The target was a bacterial UPF0175 family protein, with this sequence: MKTEKITFNVPEDVLASLKVGVKGLELDMRRFLALQYFKKKRLSMGKAAKLAGMNRFDFMDFLVSEGVVLFDYDESAVGEELEGVKRLGELIS

The starting antibody Fv, its heavy chain (HC) and light chain (LC) each numbered sequentially, was: VH: QVQLVQSGAEVKKPGSSVKVSCKASGYEFEAYSISWVRQAPGQGLEYLGIILPNNGYTNYNEKFKGRVTITADKSTSTAYMELSSLRSEDTAVYYCARSNGFGGGINFNFNVWGQGTMVTVSS VL: DVVMTQSPLSLPVTLGQPASISCRSSQSLVRSNGITELYWFQQRPGQSPRRLIYKGSTLTSGVPDRFSGSGSGTDFTLKISRVEAEDVGVYYCMQGIQSPPTFGQGTKLEIK

Structure prediction before any mutation:
Amino acid sequence: MKTEKITFNVPEDVLASLKVGVKGLELDMRRFLALQYFKKKRLSMGKAAKLAGMNRFDFMDFLVSEGVVLFDYDESAVGEELEGVKRLGELIS
Amino acid sequence: QVQLVQSGAEVKKPGSSVKVSCKASGYEFEAYSISWVRQAPGQGLEYLGIILPNNGYTNYNEKFKGRVTITADKSTSTAYMELSSLRSEDTAVYYCARSNGFGGGINFNFNVWGQGTMVTVSS
Amino acid sequence: DVVMTQSPLSLPVTLGQPASISCRSSQSLVRSNGITELYWFQQRPGQSPRRLIYKGSTLTSGVPDRFSGSGSGTDFTLKISRVEAEDVGVYYCMQGIQSPPTFGQGTKLEIK
């Protein structure tokens, strides 16, 4: 499958302060970006879940666990896709 | 499919140890914590401890500290719980459970459970 | 440790009727960021626990909407609007606000 690799250096003292190691930092970066891109409507639920390395169910679970309210979106602000999001806890997976 | 599959039932004598495995599949093993919870026959649920597989960090219920050891093998996507100095009161079904959340943090949301492993301690 | 107290411990219910289970914690389950760390689990006879509700009131994906969770601070309620045969089992509340996480004693729901 077609993928792209992102590489950059992290100062050792910063990494040591985080106490998660390189792999832990990678995991957190993917999840934080996925969360923010979803909240800012830059990525769909499916694309954000993919970036986070999660299936759709786990990503919805994660969003709620981090305080993202999925049921309170204003329908008047966005089209049909927000109506689908409002029903996440009731319908699917 | 996200799955946690545990090792089979065990019968042990008092004073011995037991090691229960929990094999994860269908997700990135290092990205989620694994906790262990037990249930004595006819009783409620009791937390034993947690591991963060990405770095091996563990936290244990003080009640079991010194008797419980939780480990993870990233190459086989398997977590283990070992309980030593077994007593009859340790007879229970032992469950592993996965939690979601940011890495580096301890989370107790138990969004996926293993099928359970019965451990019987009898003389 | 945070003490979780459930009532009732035994709950016989007629099919199709509502059911309500209470859970009380010995301290607030609301974090400084406003997130409630209260969970409900269902354990059907012979099965592992299954998470029904997390963060106080959010249904886990695939849980029927006849289940609902409510409450605040230290007092929480799980409701089933119309009990069905498959709802037989034991229900546990749990706090996730501090280690160790602790569970209520369980409420056994039976069809009478």

Every structure here, and every gain, loss or lack of change in binding, was computed rather than measured.

Round 1 tried LC T60S, in CDR-L2, and predicted binding stayed about the same. Neither the threonine nor the smaller serine kept a steady contact with the target, so there was apparently little to lose by removing a methyl group. The starting design remained the incumbent, the best so far.

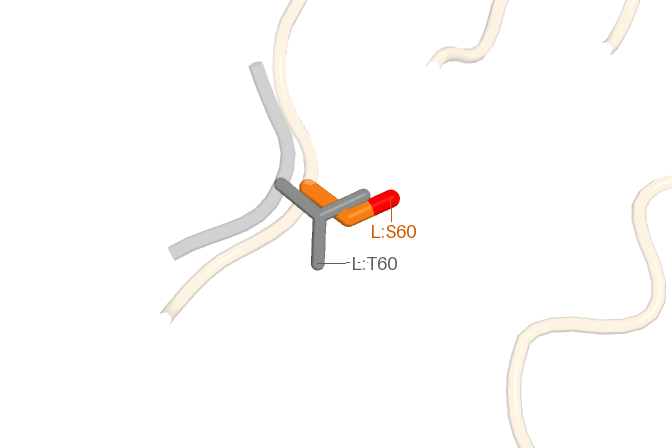
LC T60S, with the old side chain gray and the new one orange; target residues, blue in close-ups, were too distant to be drawn here. Only one of the repeated predictions is pictured each time, with dashes for its possible hydrogen bonds; the text goes by what most predictions agree on, which may be fewer bonds.

Round 2 tried LC T60L, and this variant was expected to be a stronger binder. Where threonine had found no lasting partner, leucine lay against target F57 and D61, plausibly because its longer nonpolar side chain could reach them. HC N100 also gained a hydrogen bond to target D61, and LC Y54 met target S65. This became the incumbent.

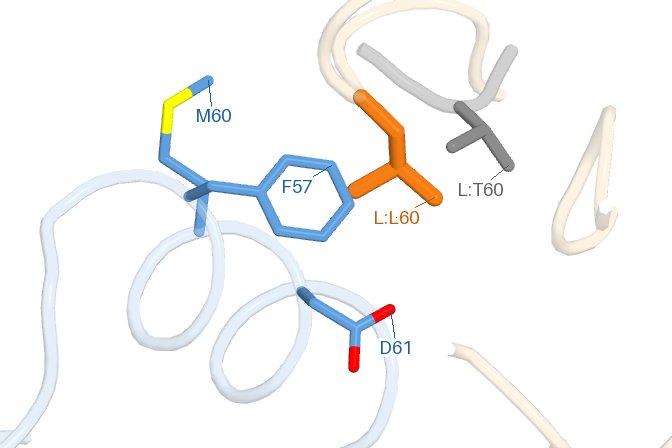
LC T60L, shown with target F57, M60 and D61.

In round 3, HC G101T + HC G103F made the design more likely to bind, by the model. Both CDR-H3 positions kept their backbone hydrogen bonds, to target R31 and D28 respectively, while the new phenylalanine added packing against target D28 and F32. HC N100 traded a hydrogen bond with the backbone of target D58 for one with target S65. The ring offered a tempting explanation, but this round could not divide the credit. Both mutations were carried forward.

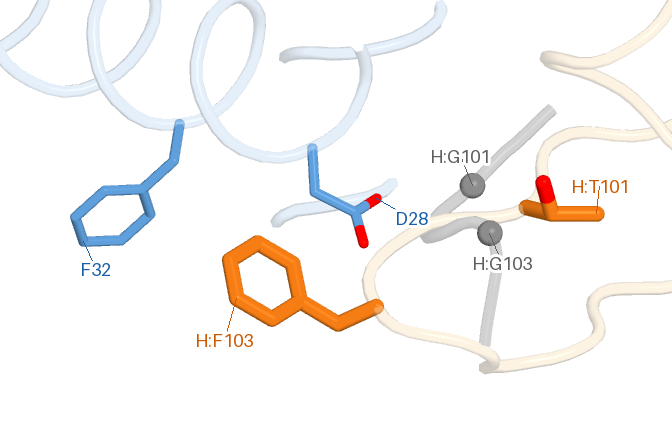
HC G101T + HC G103F near target D28 and F32, with the old binder laid onto the new pose.

Round 4 paired HC N100L + HC F102Y, and predicted binding was weaker. HC N100 had hydrogen-bonded to target D61 and S65; leucine instead rested against target R31, M54 and F62. The tyrosine kept most of the phenylalanine's packing, lost target R31, and hydrogen-bonded to target S65 and E66. The new contacts apparently did not repay the lost ones, though either mutation could have been responsible. Neither was kept.

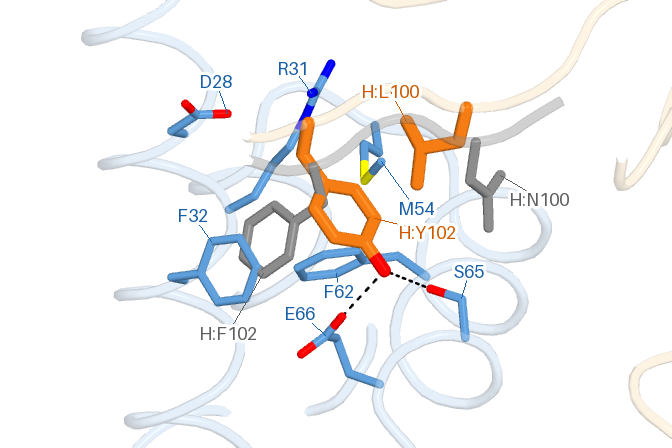
HC N100L + HC F102Y among target R31, F32, M54, F62, S65 and E66.

With HC N109L, round 5 gave a variant expected to be a weaker binder. Asparagine and leucine alike only grazed target D61 and S65, yet the pose shifted and HC N100 lost its hydrogen bonds to those residues. New contacts, from HC Y32 to target D58 and HC N54 to target K23, seemingly did not compensate. The asparagine may have helped position CDR-H3, and the incumbent retained it.

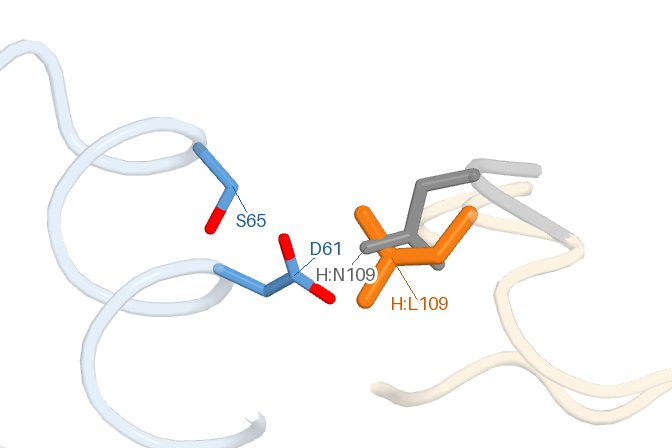
HC N109L beside target D61 and S65, with the old binder laid onto the new pose.

Round 6 introduced HC A31G in CDR-H1, and predicted binding was stronger. Glycine preserved the backbone hydrogen bond to target R31 but gave up alanine's contact with target L27, while neighbouring HC E30 settled against target K23. Removing the methyl group may have let the loop sit more comfortably, although the contacts alone did not clearly explain the gain. The variant took over as incumbent.

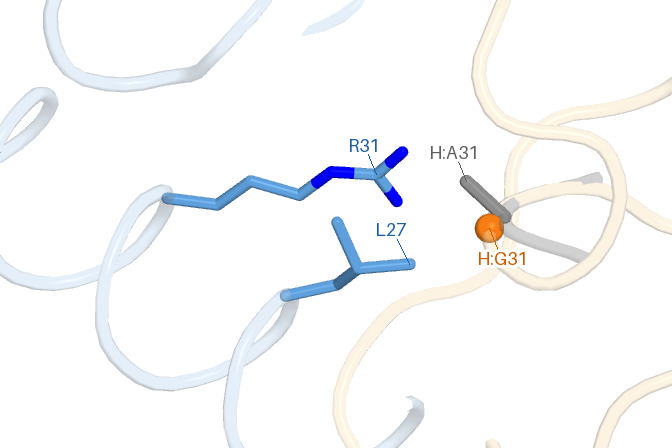
HC A31G, shown with target L27 and R31.

Round 7 tested the reversal LC L60T, which left the design about as likely to bind, by the model. By then the leucine only brushed target D61, and threonine had no steady contact. Hydrogen bonds from HC N100 and HC N109 disappeared, while HC Y32 gained one to target D58. Leucine's earlier advantage thus seemed to depend on the surrounding interface. The incumbent kept it.

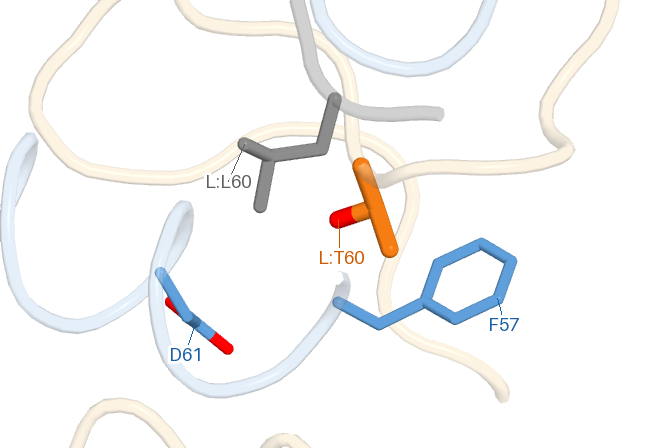
LC L60T, shown with target F57 and D61.

Round 8 brought HC N111R, and the variant was less likely to bind, by the model. This CDR-H3 asparagine had hydrogen-bonded to target D61. Arginine merely leaned on that residue and formed a salt bridge with target D58, while HC N100 also lost its bond to target D61. Since HC R98 already paired with target D58, another bulky cation there may have been worth less than the bonds it displaced. The incumbent stood.

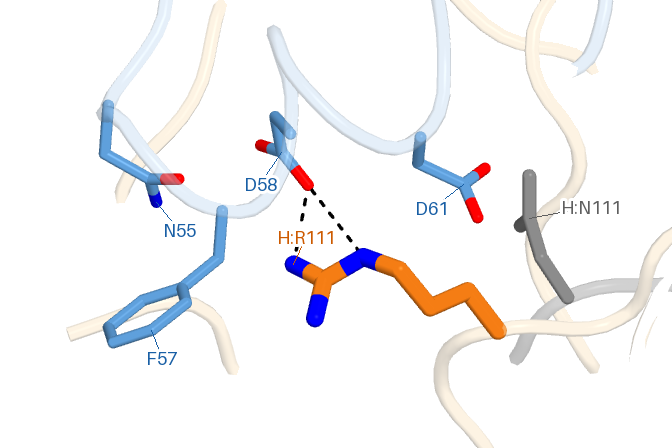
HC N111R among target N55, F57, D58 and D61.

For HC F102Y + HC F103G, in round 9, predicted binding was far weaker. Glycine kept the backbone hydrogen bond to target D28 but lost the ring's packing against target D28 and F32. Tyrosine contacted target M54 in place of target E66, the pose moved, and HC N109 lost its bond to target D61. Disturbing both aromatic positions probably unseated the loop, though their shares could not be separated here. The pair was dropped.

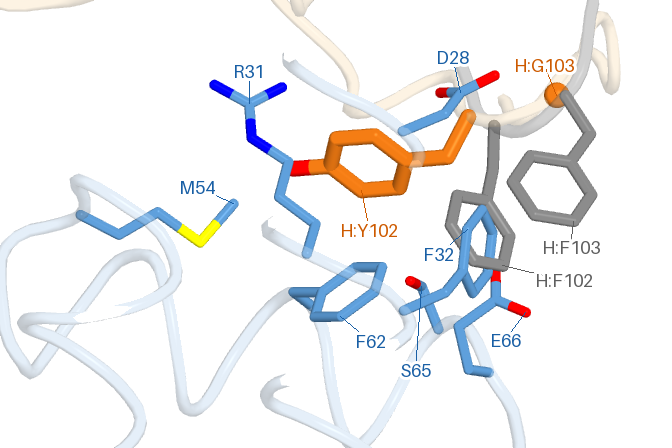
HC F102Y + HC F103G among target D28, R31, F32, M54, F62 and E66.

Round 10 tried LC S61N, with predicted binding essentially unchanged. Both small polar side chains sat against target F57, suggesting some tolerance in this part of CDR-L2. HC N100 and HC N109 lost their hydrogen bonds to target D61 at no evident cost, a caution against explaining other outcomes by those bonds alone. The incumbent stayed.

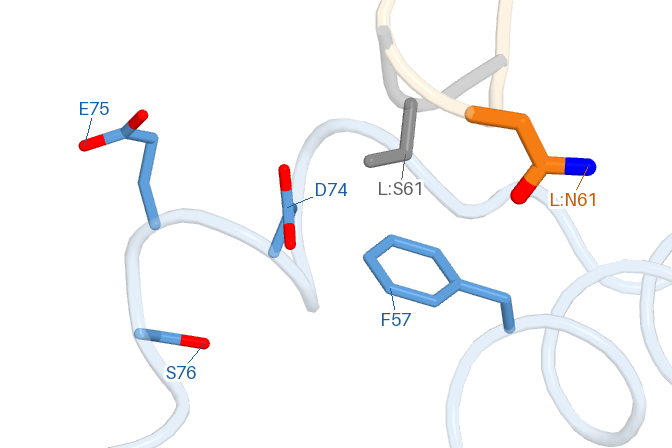
LC S61N, shown with target F57, D74, E75 and S76.

Round 11 combined HC R98E + LC I35R, and the result was far less likely to bind, by the model. In the incumbent, HC R98 formed a salt bridge with target D58, and LC I35, in CDR-L1, lay against target G67. The variant could not be placed reliably, so its contacts were unknown. Repulsion between glutamate and aspartate was one plausible cause, but the LC mutation could also have contributed. Both were discarded.

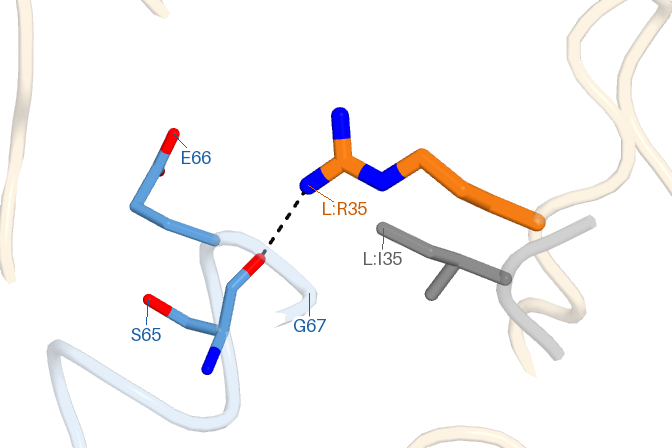
LC I35R, shown with target S65, E66 and G67.

Round 12 made the single mutation HC R98N, which was expected to give a far weaker binder. Again no trustworthy bound arrangement emerged. Short, neutral asparagine could not reproduce the salt bridge to target D58, so losing the arginine at the base of CDR-H3 appeared costly even without a charge reversal. The incumbent held.

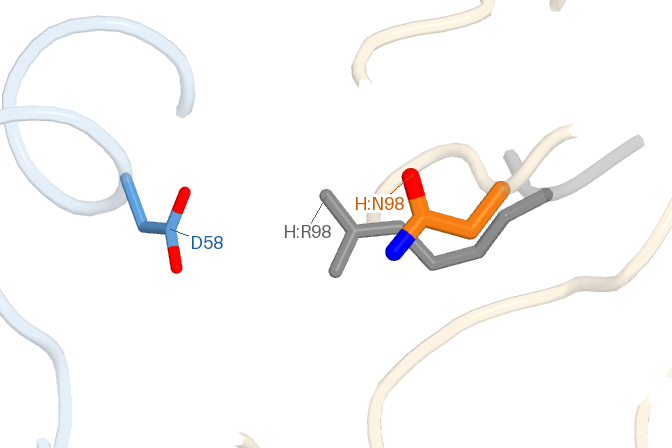
HC R98N beside target D58.

In round 13, HC G105K made predicted binding stronger. The glycine, in CDR-H3, had no steady target contact, whereas lysine reached target E66 and formed a salt bridge. The likely benefit was a long, flexible cation meeting an acid that had lacked a charged partner on the binder. HC Y32 and HC N111 gained hydrogen bonds to target D58, while HC N100 and HC N109 lost theirs to target D61 and LC S61 left target F57. The lysine joined the incumbent.

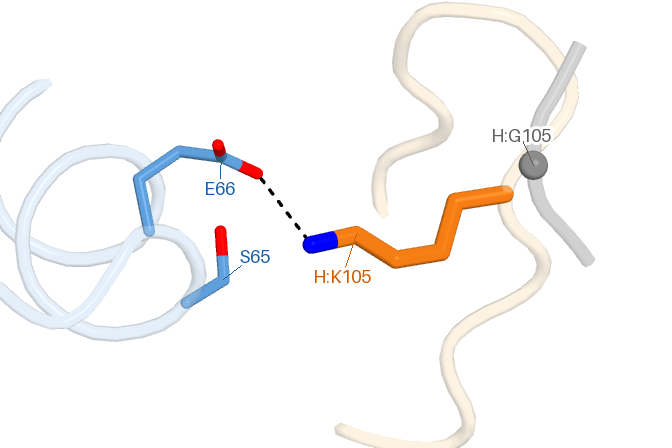
HC G105K, shown with target S65 and E66.

Round 14 tried HC F102W, and the design became far less likely to bind, by the model. Phenylalanine had nestled among target D28, R31, F32, F62 and E66. Tryptophan kept all but target D28 and added a hydrogen bond to target E66, but the pose shifted. Despite some new LC contacts, LC I35 left target G67, LC K55 left target V64, and HC N111 lost its bond to target D58. The larger ring probably fitted only by displacing the binder, and it was not kept.

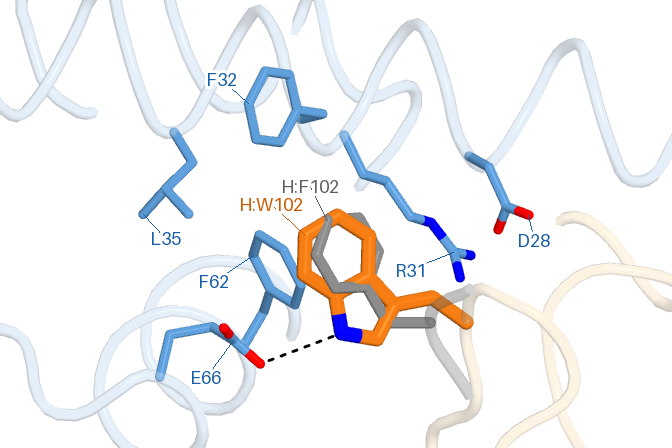
HC F102W among target D28, R31, F32, L35, F62 and E66.

Round 15 tested HC F103G alone, and predicted binding was weaker. The backbone hydrogen bond to target D28 survived, but the packing against target D28 and F32 vanished, and a regained contact between LC S61 and target F57 apparently fell short of replacing it. This isolated the phenylalanine introduced in round 3 and supported a contribution from its ring. The incumbent was unchanged.

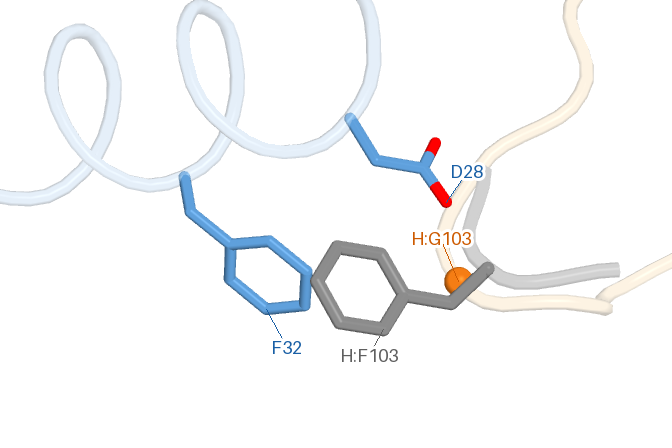
HC F103G, shown with target D28 and F32.

Round 16 paired HC F103H + LC S57R, and the variant was expected to be a weaker binder. Histidine kept the backbone bond and the contact with target F32, but no longer packed against target D28. Neither serine nor arginine at LC position 57 steadily touched the target, and HC Y32 and HC N111 lost their bonds to target D58. The smaller, more polar ring was the likelier cause, though it was not tested alone. Neither mutation was retained.

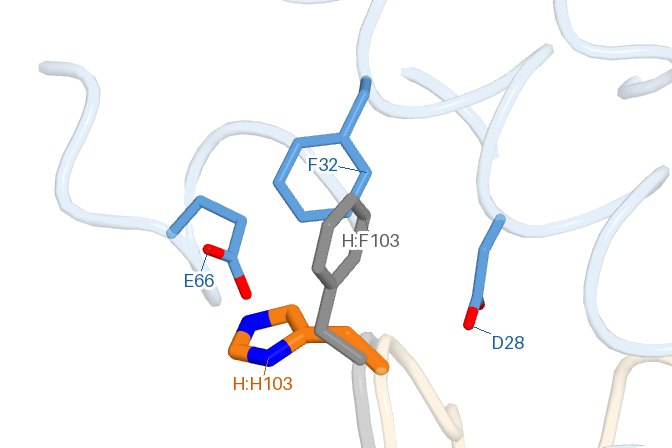
HC F103H, shown with target D28, F32 and E66.

The best design overall was therefore the incumbent from round 13, carrying HC A31G + HC G101T + HC G103F + HC G105K + LC T60L. It was expected to be a far stronger binder than the start, and its interface was modelled with confidence.

Its sequence was: VH: QVQLVQSGAEVKKPGSSVKVSCKASGYEFEGYSISWVRQAPGQGLEYLGIILPNNGYTNYNEKFKGRVTITADKSTSTAYMELSSLRSEDTAVYYCARSNTFFGKINFNFNVWGQGTMVTVSS VL: DVVMTQSPLSLPVTLGQPASISCRSSQSLVRSNGITELYWFQQRPGQSPRRLIYKGSTLLSGVPDRFSGSGSGTDFTLKISRVEAEDVGVYYCMQGIQSPPTFGQGTKLEIK

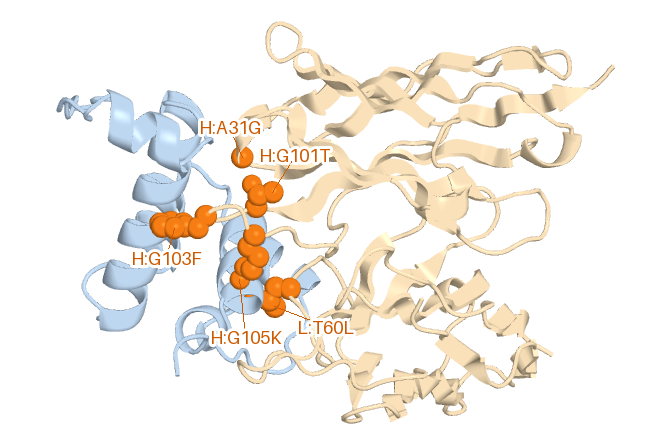
The whole final complex, with the target pale blue, the binder pale orange and the side chains that differ from the start as orange spheres.

So what did this target want from a binder? The predictions favoured a CDR-H3 that combined aromatic packing with well-placed positive charge. HC F102 sat among target D28, R31, F32, F62 and E66, with HC F103 beside it against target D28 and F32. HC R98 paired with target D58, and HC K105 with target E66. Short polar side chains, HC N100 and HC N111, supplied hydrogen bonds to target S65, D58 and D61.

Around that core, target R31 took backbone hydrogen bonds from HC G31, where glycine was preferred to alanine, and from HC T101, whose mutation was never tested alone. LC R51 and LC Y54 engaged target D61, though neither was varied. Leucine at LC position 60, which ended up against target M60, helped in one setting and was dispensable in another.

The predictions argued most strongly against replacing HC R98 or enlarging HC F102 to tryptophan. They also disfavoured removing the ring of HC F103, leucine at HC position 109 and arginine at HC position 111, while tyrosine at HC position 102 appeared only in losing pairs. What they favoured was snug phenylalanine rings near target F32 and a positive partner for each of target D58 and E66, without extra bulk crowding either site.